# Mutating a nanobody against a DUF1508 protein

The target is a DUF1508 domain-containing protein from Oceanospirillales. Its binding site, built mostly from strands and loops, combines an acidic loop with a hydrophobic patch.

Target sequence: MPFTFEISPAEQGLQHFRLLDGQGNTLILGGEYETKELTESVIQKVRVGSMMSQFIAKCATPDGGMFFVIKDESGTVLAKSELFENEMDFNNTLHKVRESACIAQISYS

Starting nanobody: QVQLQESGGGLVQPGGSLRLSCAASGTIDSLDNAGWYRQAPGKERELVASINGDGGTNYAESVEGRFTISRDNVKNTLYLQMNSLKPEDTAMYYCRDRIWYSWGQGTQVTVSS

In silico complex, binder last:
């Protein structure tokens, strides 16, 4: 199964998106948006940001957890990963996102 | 995560004005995609105003023309300027970060003669 951006309903009539791998696991989660069209525009920025290391920030929590975010040119956070406890899973997921987000198609649920 | 603290609520007469503030703090403290919601006693929480990363805004019909959402990226603070207040605007007002899915604890606005 190909990797896909899934747009789906969020709370209070909003929309959000996820990048899913071929098994349906969430690799990154976006924010909440008023419309499908706005959500699609943010996905396009995520595609671009995923290809450029300066738009990807690696973050750590005080407890030693790791996550990454994808930003736009203004520094606005567009999407975030789950929290990882080990570096191998972190690096593997980041690698998948960087290889797949630029070409992943949009689906709606 | 992001922690949000609202301020600026209070008691005001009809026709008056208030300015609400929401300060963000935490690991990543941007309020670029955020909104103000309100909840009156016995009612569901409803969107009042929102602002997205591009600076685009959206307002509930009941407040359009009277309320203005804005943000200060230097202070990491979201504002709601509320003019021409009506008794119907009485509610607890909440700030929402739409990237981190976070809520503040709320600030009470009461419009009463």
């Amino acid at each position: 199964m190909p990797f896909t951006f899934e747009i789906s309903p969020a709370e209070q009539g909003l929309q959000h998106f996820r990048l899913l791998d071929g098994q349906g696991n969430t690799l990154i989660l976006g924010g909440e948006y008023e419309t499908k069209e706005l959500t699609e525009s943010v996905i396009q920025k995520v595609r671009v940001g995923s290809m450029m290391s300066q738009f990807i920030a690696k973050c750590a929590t005080p407890d030693g957890g790791m996550f990454f975010v994808i930003k736009d040119e203004s520094g606005t956070v567009l999407a975030k990963s789950e929290l990882f406890e080990n570096e191998m899973d972190f690096n593997n997921t980041l690698h998948k996102v960087r290889e797949s987000a630029c070409i992943a198609q949009i689906s709606y649920s | 995560q992001v922690q949000l603290q609202e301020s600026g609520g209070g008691l005001v007469q009809p026709g008056g004005s208030l300015r609400l503030s929401c300060a963000a703090s935490g690991t990543i403290d941007s309020l670029d995609n955020a909104g103000w919601y309100r909840q009156a006693p016995g009612k569901e929480r409803e969107l009042v105003a929102s602002i997205n990363g591009d600076g685009g805004t959206n307002y509930a019909e009941s407040v359009e023309g009277r309320f203005t959402i804005s943000r200060d990226n230097v202070k990491n603070t979201l504002y709601l300027q509320m003019n021409s207040l009506k008794p119907e605007d009485t509610a607890m007002y909440y700030c929402r970060d739409r990237i981190w899915y976070s809520w503040g604890q709320g600030t009470q606005v009461t419009v009463s003669s």

Numbering is sequential along each chain and follows no antibody scheme. All structures and binding changes here are computational predictions, not observations.

Initially, the binder's Arg96 and Arg98 pair with the target's Glu32 and Glu34, while Ile28 and Trp100 cover target Phe67 and Val69. Each trial mutates the baseline, the best binder so far.

## Asn58 to His

Is Asn58 to His worth pursuing? Not for binding, which is predicted to stay about the same. Either side chain at this CDR2 position rests against target Glu34, and the baseline keeps asparagine.

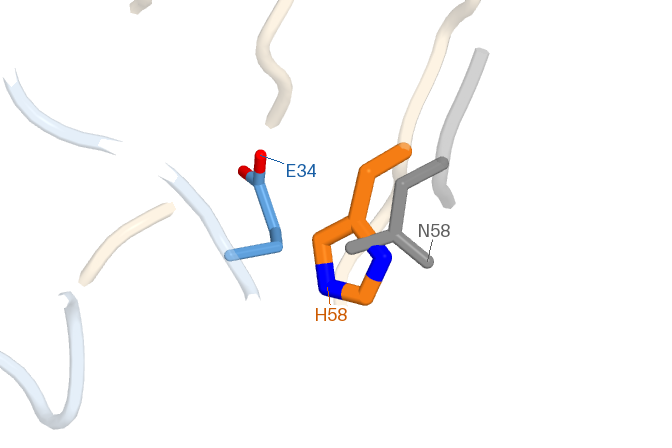
Asn58 to His beside target Glu34, with the old side chain gray, the new one orange and the target blue. Only one of the repeated predictions is pictured each time, with dashes for its possible hydrogen bonds; only those that persist from model to model count as bonds in the text.

## Arg98 to Tyr and Tyr101 to Gln

How do these mutations affect complex formation? It is predicted to be strongly disfavored. In the baseline's CDR3, Arg98 forms a salt bridge with target Glu34, and Tyr101 hydrogen-bonds to target His16 and the Gly30 backbone. The variant has no reliable pose, and either mutation could be responsible.

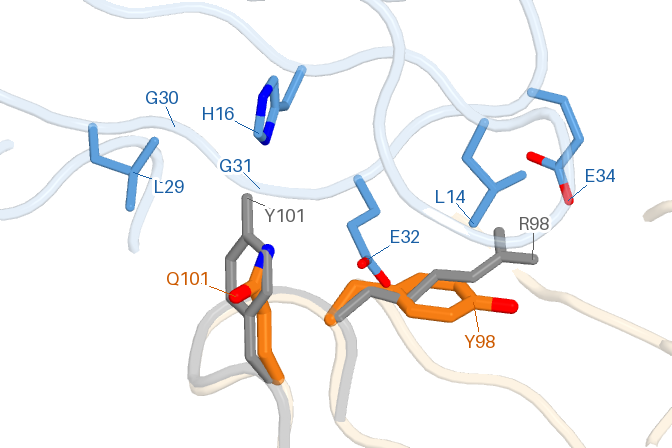
Arg98 to Tyr and Tyr101 to Gln, overlaid on the earlier pose near target His16, Glu32 and Glu34.

## Tyr101 to Lys

Is Tyr101 to Lys better, worse or the same for binding? Worse, the model predicts. Besides its hydrogen bonds, tyrosine lies against target Leu29, Gly31 and Glu32, whereas lysine only grazes His16 and Glu32. Other contacts shift too, and binder Arg98 loses its backbone hydrogen bond to target Glu32.

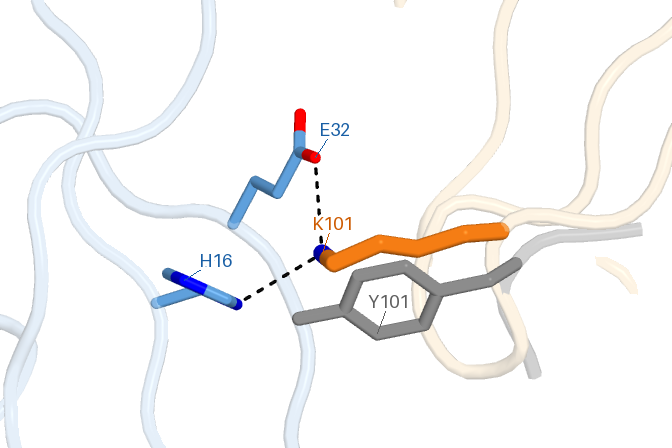
Tyr101 to Lys near target His16 and Glu32, with the old binder overlaid on the new pose.

## Tyr101 to Phe

Could Tyr101 to Phe give a tighter hold? No, the predicted hold is far looser. Phenylalanine keeps the ring but lacks the hydroxyl, suggesting that tyrosine's hydrogen bonding around target His16 and Gly30 matters in this baseline. There is no dependable pose to check that against.

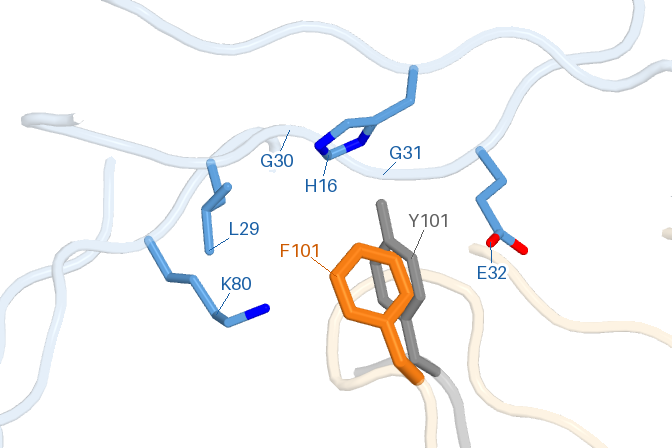
Tyr101 to Phe near target His16, Leu29 and Gly30.

## Arg98 to Gln and Tyr101 to Ser

Is this pair favorable for binding? It is predicted to be very unfavorable. Glutamine lacks the charge that pairs with target Glu34, and serine lacks the ring that covers target Leu29 and Gly31. The model cannot place the variant confidently, and the two effects are not separated.

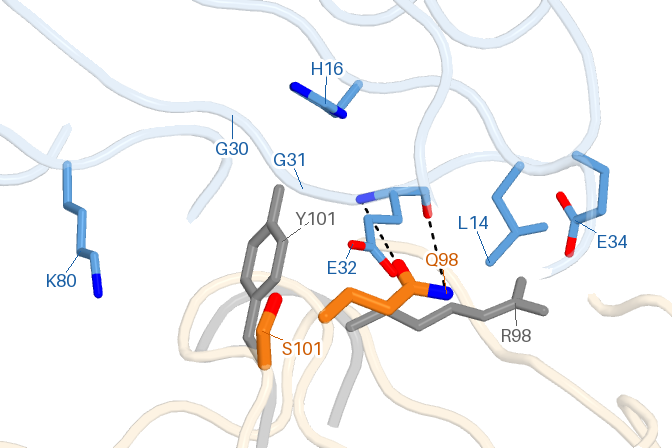
Arg98 to Gln and Tyr101 to Ser near target His16, Glu32 and Glu34.

## Ile28 to Ala and Arg98 to Ile

Does this variant lose affinity? Yes, predicted affinity falls sharply. Alanine shortens a CDR1 side chain that touches target Cys59, Phe67 and Val69, while isoleucine cannot form the salt bridge to target Glu34. Both parts of the interface may suffer, though the pose is uncertain.

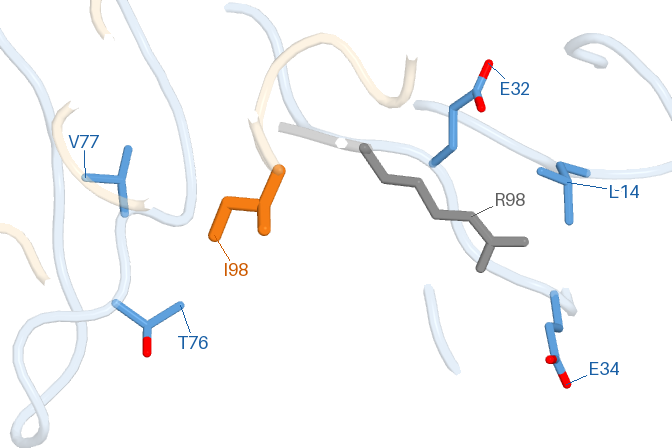
Arg98 to Ile near target Leu14, Glu32 and Glu34.

## Tyr101 to His

Is Tyr101 to His worth pursuing? No, it is predicted to bind far worse. Histidine is aromatic and polar but shorter, so it may fail to span target His16 and Gly30. Without a trustworthy pose, contacts cannot explain why it fares worse than lysine.

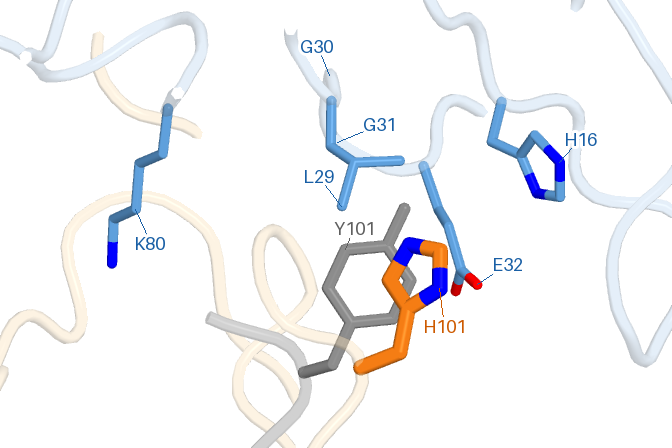
Tyr101 to His near target His16, Gly30 and Glu32.

## Ser50 to Pro and Arg98 to Thr

What happens to complex formation with this pair? It is predicted to be heavily disfavored. Both original residues engage target Glu34, Ser50 through a hydrogen bond from CDR2 and Arg98 through its charge. Proline removes the hydroxyl and threonine the charge, and no convincing pose emerges.

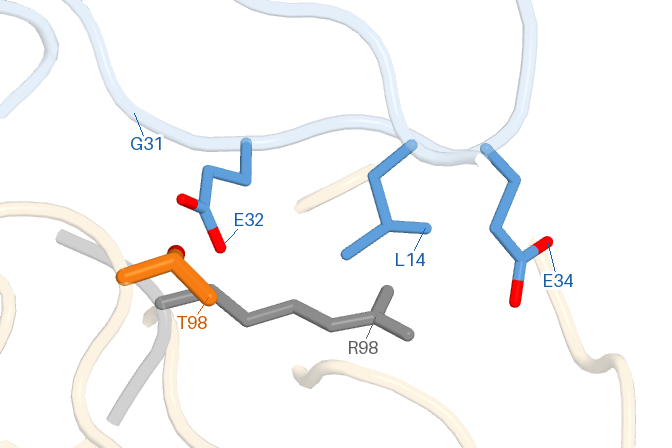
Arg98 to Thr near target Leu14, Glu32 and Glu34.

## Trp100 to Phe

Is Trp100 to Phe better, worse or the same as the baseline? Better, by prediction. The smaller CDR3 ring still meets target Phe67 and Lys80, though it gives up Val69. New hydrogen bonds link binder Asp32, Leu47 and Arg98 to target Val77, Gln12 and Glu32, respectively. The binder may seat more comfortably despite some lost packing, and this variant becomes the baseline.

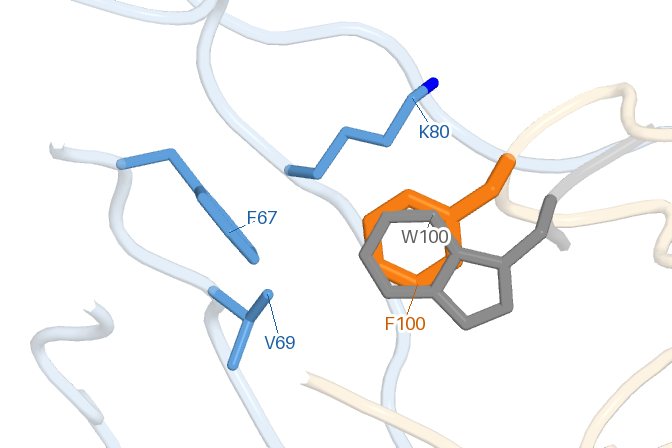
Trp100 to Phe near target Phe67, Val69 and Lys80.

## Ile28 to Val and Phe100 to Val

Could these two valines tighten the hold? No, the modeled hold is much looser. Both mutations shrink side chains that touch target Phe67. No reliable pose results, but together they probably leave too little bulk to cover the hydrophobic patch.

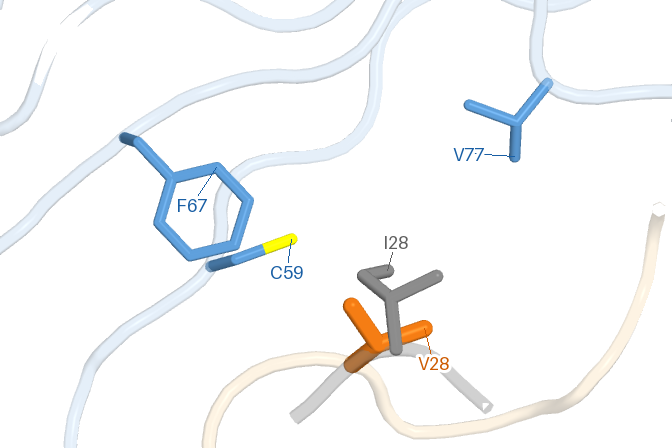
Ile28 to Val near target Cys59, Phe67 and Val77.

## Ile99 to Leu and Tyr101 to Lys

Is this CDR3 pair favorable or unfavorable for binding? Favorable in the model, and both mutations join the baseline. Ile99 touches target Val77 and makes a backbone hydrogen bond to Lys80, whereas leucine nestles against Gly30, Val77, Ala79 and Lys80. Lys101 retains tyrosine's hydrogen bond to target Gly30 and its contact with Glu32.

Lysine alone hurts the starting design, so its effect may depend on Leu99, Phe100 or both. Neither new mutation can take sole credit.

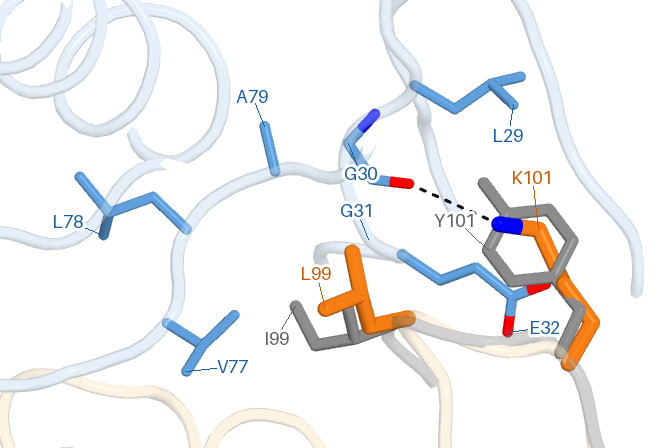
Ile99 to Leu and Tyr101 to Lys near target Gly30, Glu32, Val77 and Ala79.

## Gly56 to Ile

Does Gly56 to Ile cost affinity? Yes, predicted affinity drops. Neither residue makes steady contact with the target, so the effect is probably indirect, perhaps through the shape of CDR2. Binder Asp54 gains a salt bridge to target Lys45 but nears the like-charged Asp72, and binder Asn52 loses touch with target Leu38.

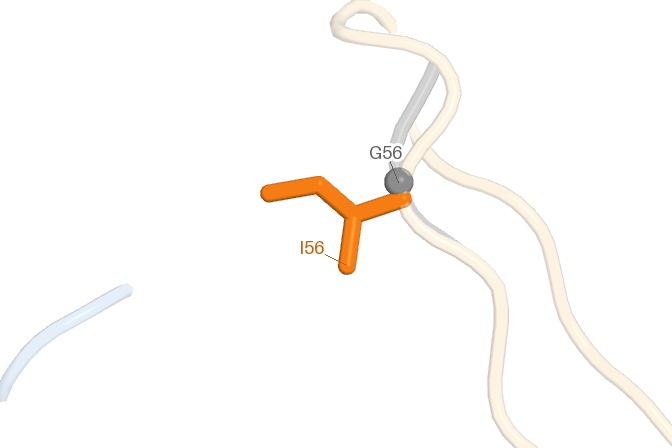
Gly56 to Ile, with no target residue near enough to show.

## Arg96 to Trp

Is Arg96 to Trp worth pursuing? No, its computed binding is far worse. Arginine at this CDR3 position forms a salt bridge with target Glu32, which a bulky, neutral ring cannot replace. That loss is a plausible cause, although the variant's pose is unresolved.

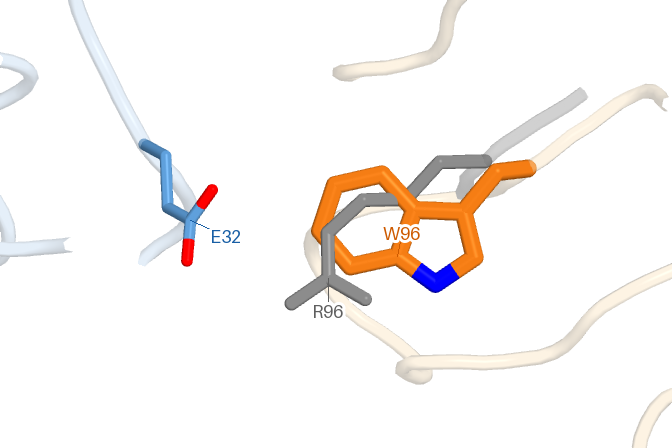
Arg96 to Trp beside target Glu32.

## Asn52 to Phe

How does Asn52 to Phe affect complex formation? It is predicted to be favored, and the mutation is carried forward. From CDR2, asparagine touches only target Leu38, while phenylalanine also reaches Tyr33 and Val42. Target Leu38 and Val42 form a nonpolar helical surface, which likely suits the larger, hydrophobic ring.

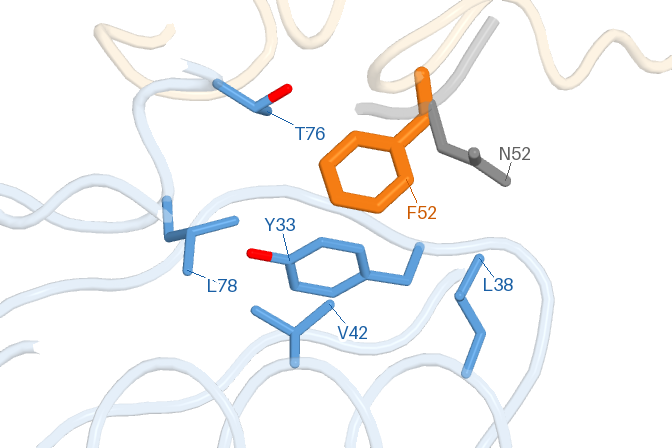
Asn52 to Phe near target Tyr33, Leu38 and Val42.

## Asp32 to Thr and Arg96 to Tyr

Does this pair bind better, worse or the same? Far worse, the model predicts. In CDR1, threonine keeps aspartate's contact with target Thr76 but loses its hydrogen bond to the Val77 backbone. Tyr96 merely brushes target Glu32, with no salt bridge. This echoes the tryptophan result, though both mutations may contribute.

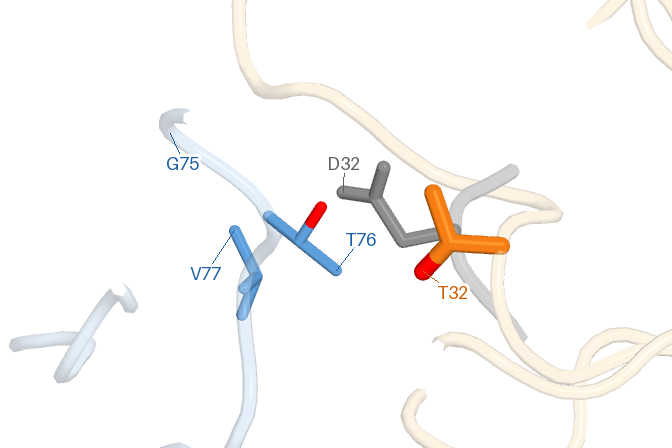
Asp32 to Thr near target Gly75, Thr76 and Val77.

## Asp32 to Gln

Could Asp32 to Gln strengthen the hold? No, a looser hold is predicted. Glutamine preserves the contacts with target Thr76 and Val77, so these do not explain the result. Elsewhere, binder Thr27 loses contact with target Cys59 and Phe67, which may reflect a shift in CDR1.

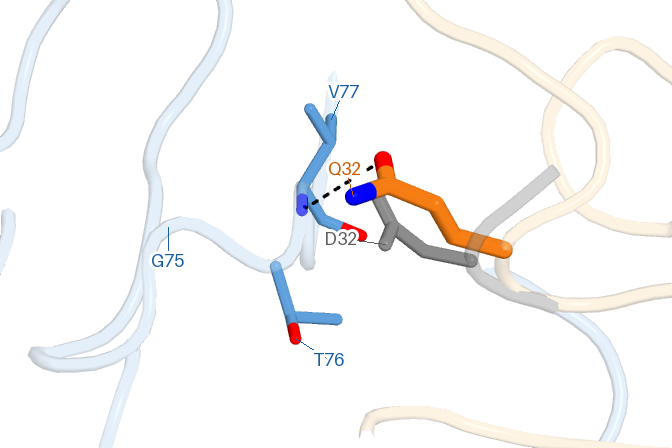
Asp32 to Gln near target Gly75, Thr76 and Val77.

## Phe52 to Lys

Is Phe52 to Lys favorable for binding? It is predicted to be strongly unfavorable. Lysine still touches target Leu38 but loses Tyr33 and Val42. As with asparagine, a polar side chain seems to suit this surface less than phenylalanine does, and burying a charge may add a further cost.

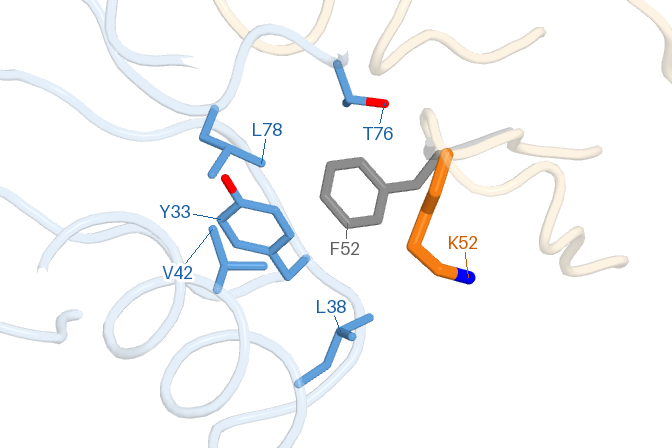
Phe52 to Lys near target Tyr33, Leu38 and Val42.

## The final design

The best design combines Asn52 to Phe, Ile99 to Leu, Trp100 to Phe and Tyr101 to Lys. It is predicted to bind far better than the starting nanobody, with a confidently modeled interface.

Final sequence: QVQLQESGGGLVQPGGSLRLSCAASGTIDSLDNAGWYRQAPGKERELVASIFGDGGTNYAESVEGRFTISRDNVKNTLYLQMNSLKPEDTAMYYCRDRLFKSWGQGTQVTVSS

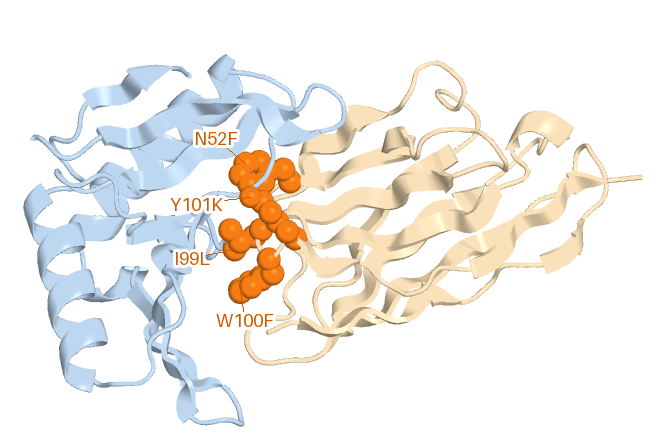
The final complex, with the target pale blue, the binder pale orange and the mutated side chains as orange spheres.

## What this target wants

At the target's acidic loop, the predictions favor arginines at binder positions 96 and 98, paired with Glu32 and Glu34. Every variant lacking either fares far worse, although Arg98 is never mutated alone.

On the nonpolar surfaces, they favor well-fitted hydrophobic side chains: Ile28 and Phe100 against target Phe67, Leu99 against target Val77 and Ala79, and Phe52 against target Tyr33, Leu38 and Val42. Bigger is not always better, since phenylalanine beats tryptophan at position 100.

Binder position 101 appears to depend on its neighbors. Tyrosine is the best residue tried in the starting design, while lysine is accommodated alongside Leu99 and Phe100.

The predictions also favor keeping binder Asp32 and Gly56. They argue against removing either arginine, shrinking positions 28 and 100 together, or placing lysine at position 52.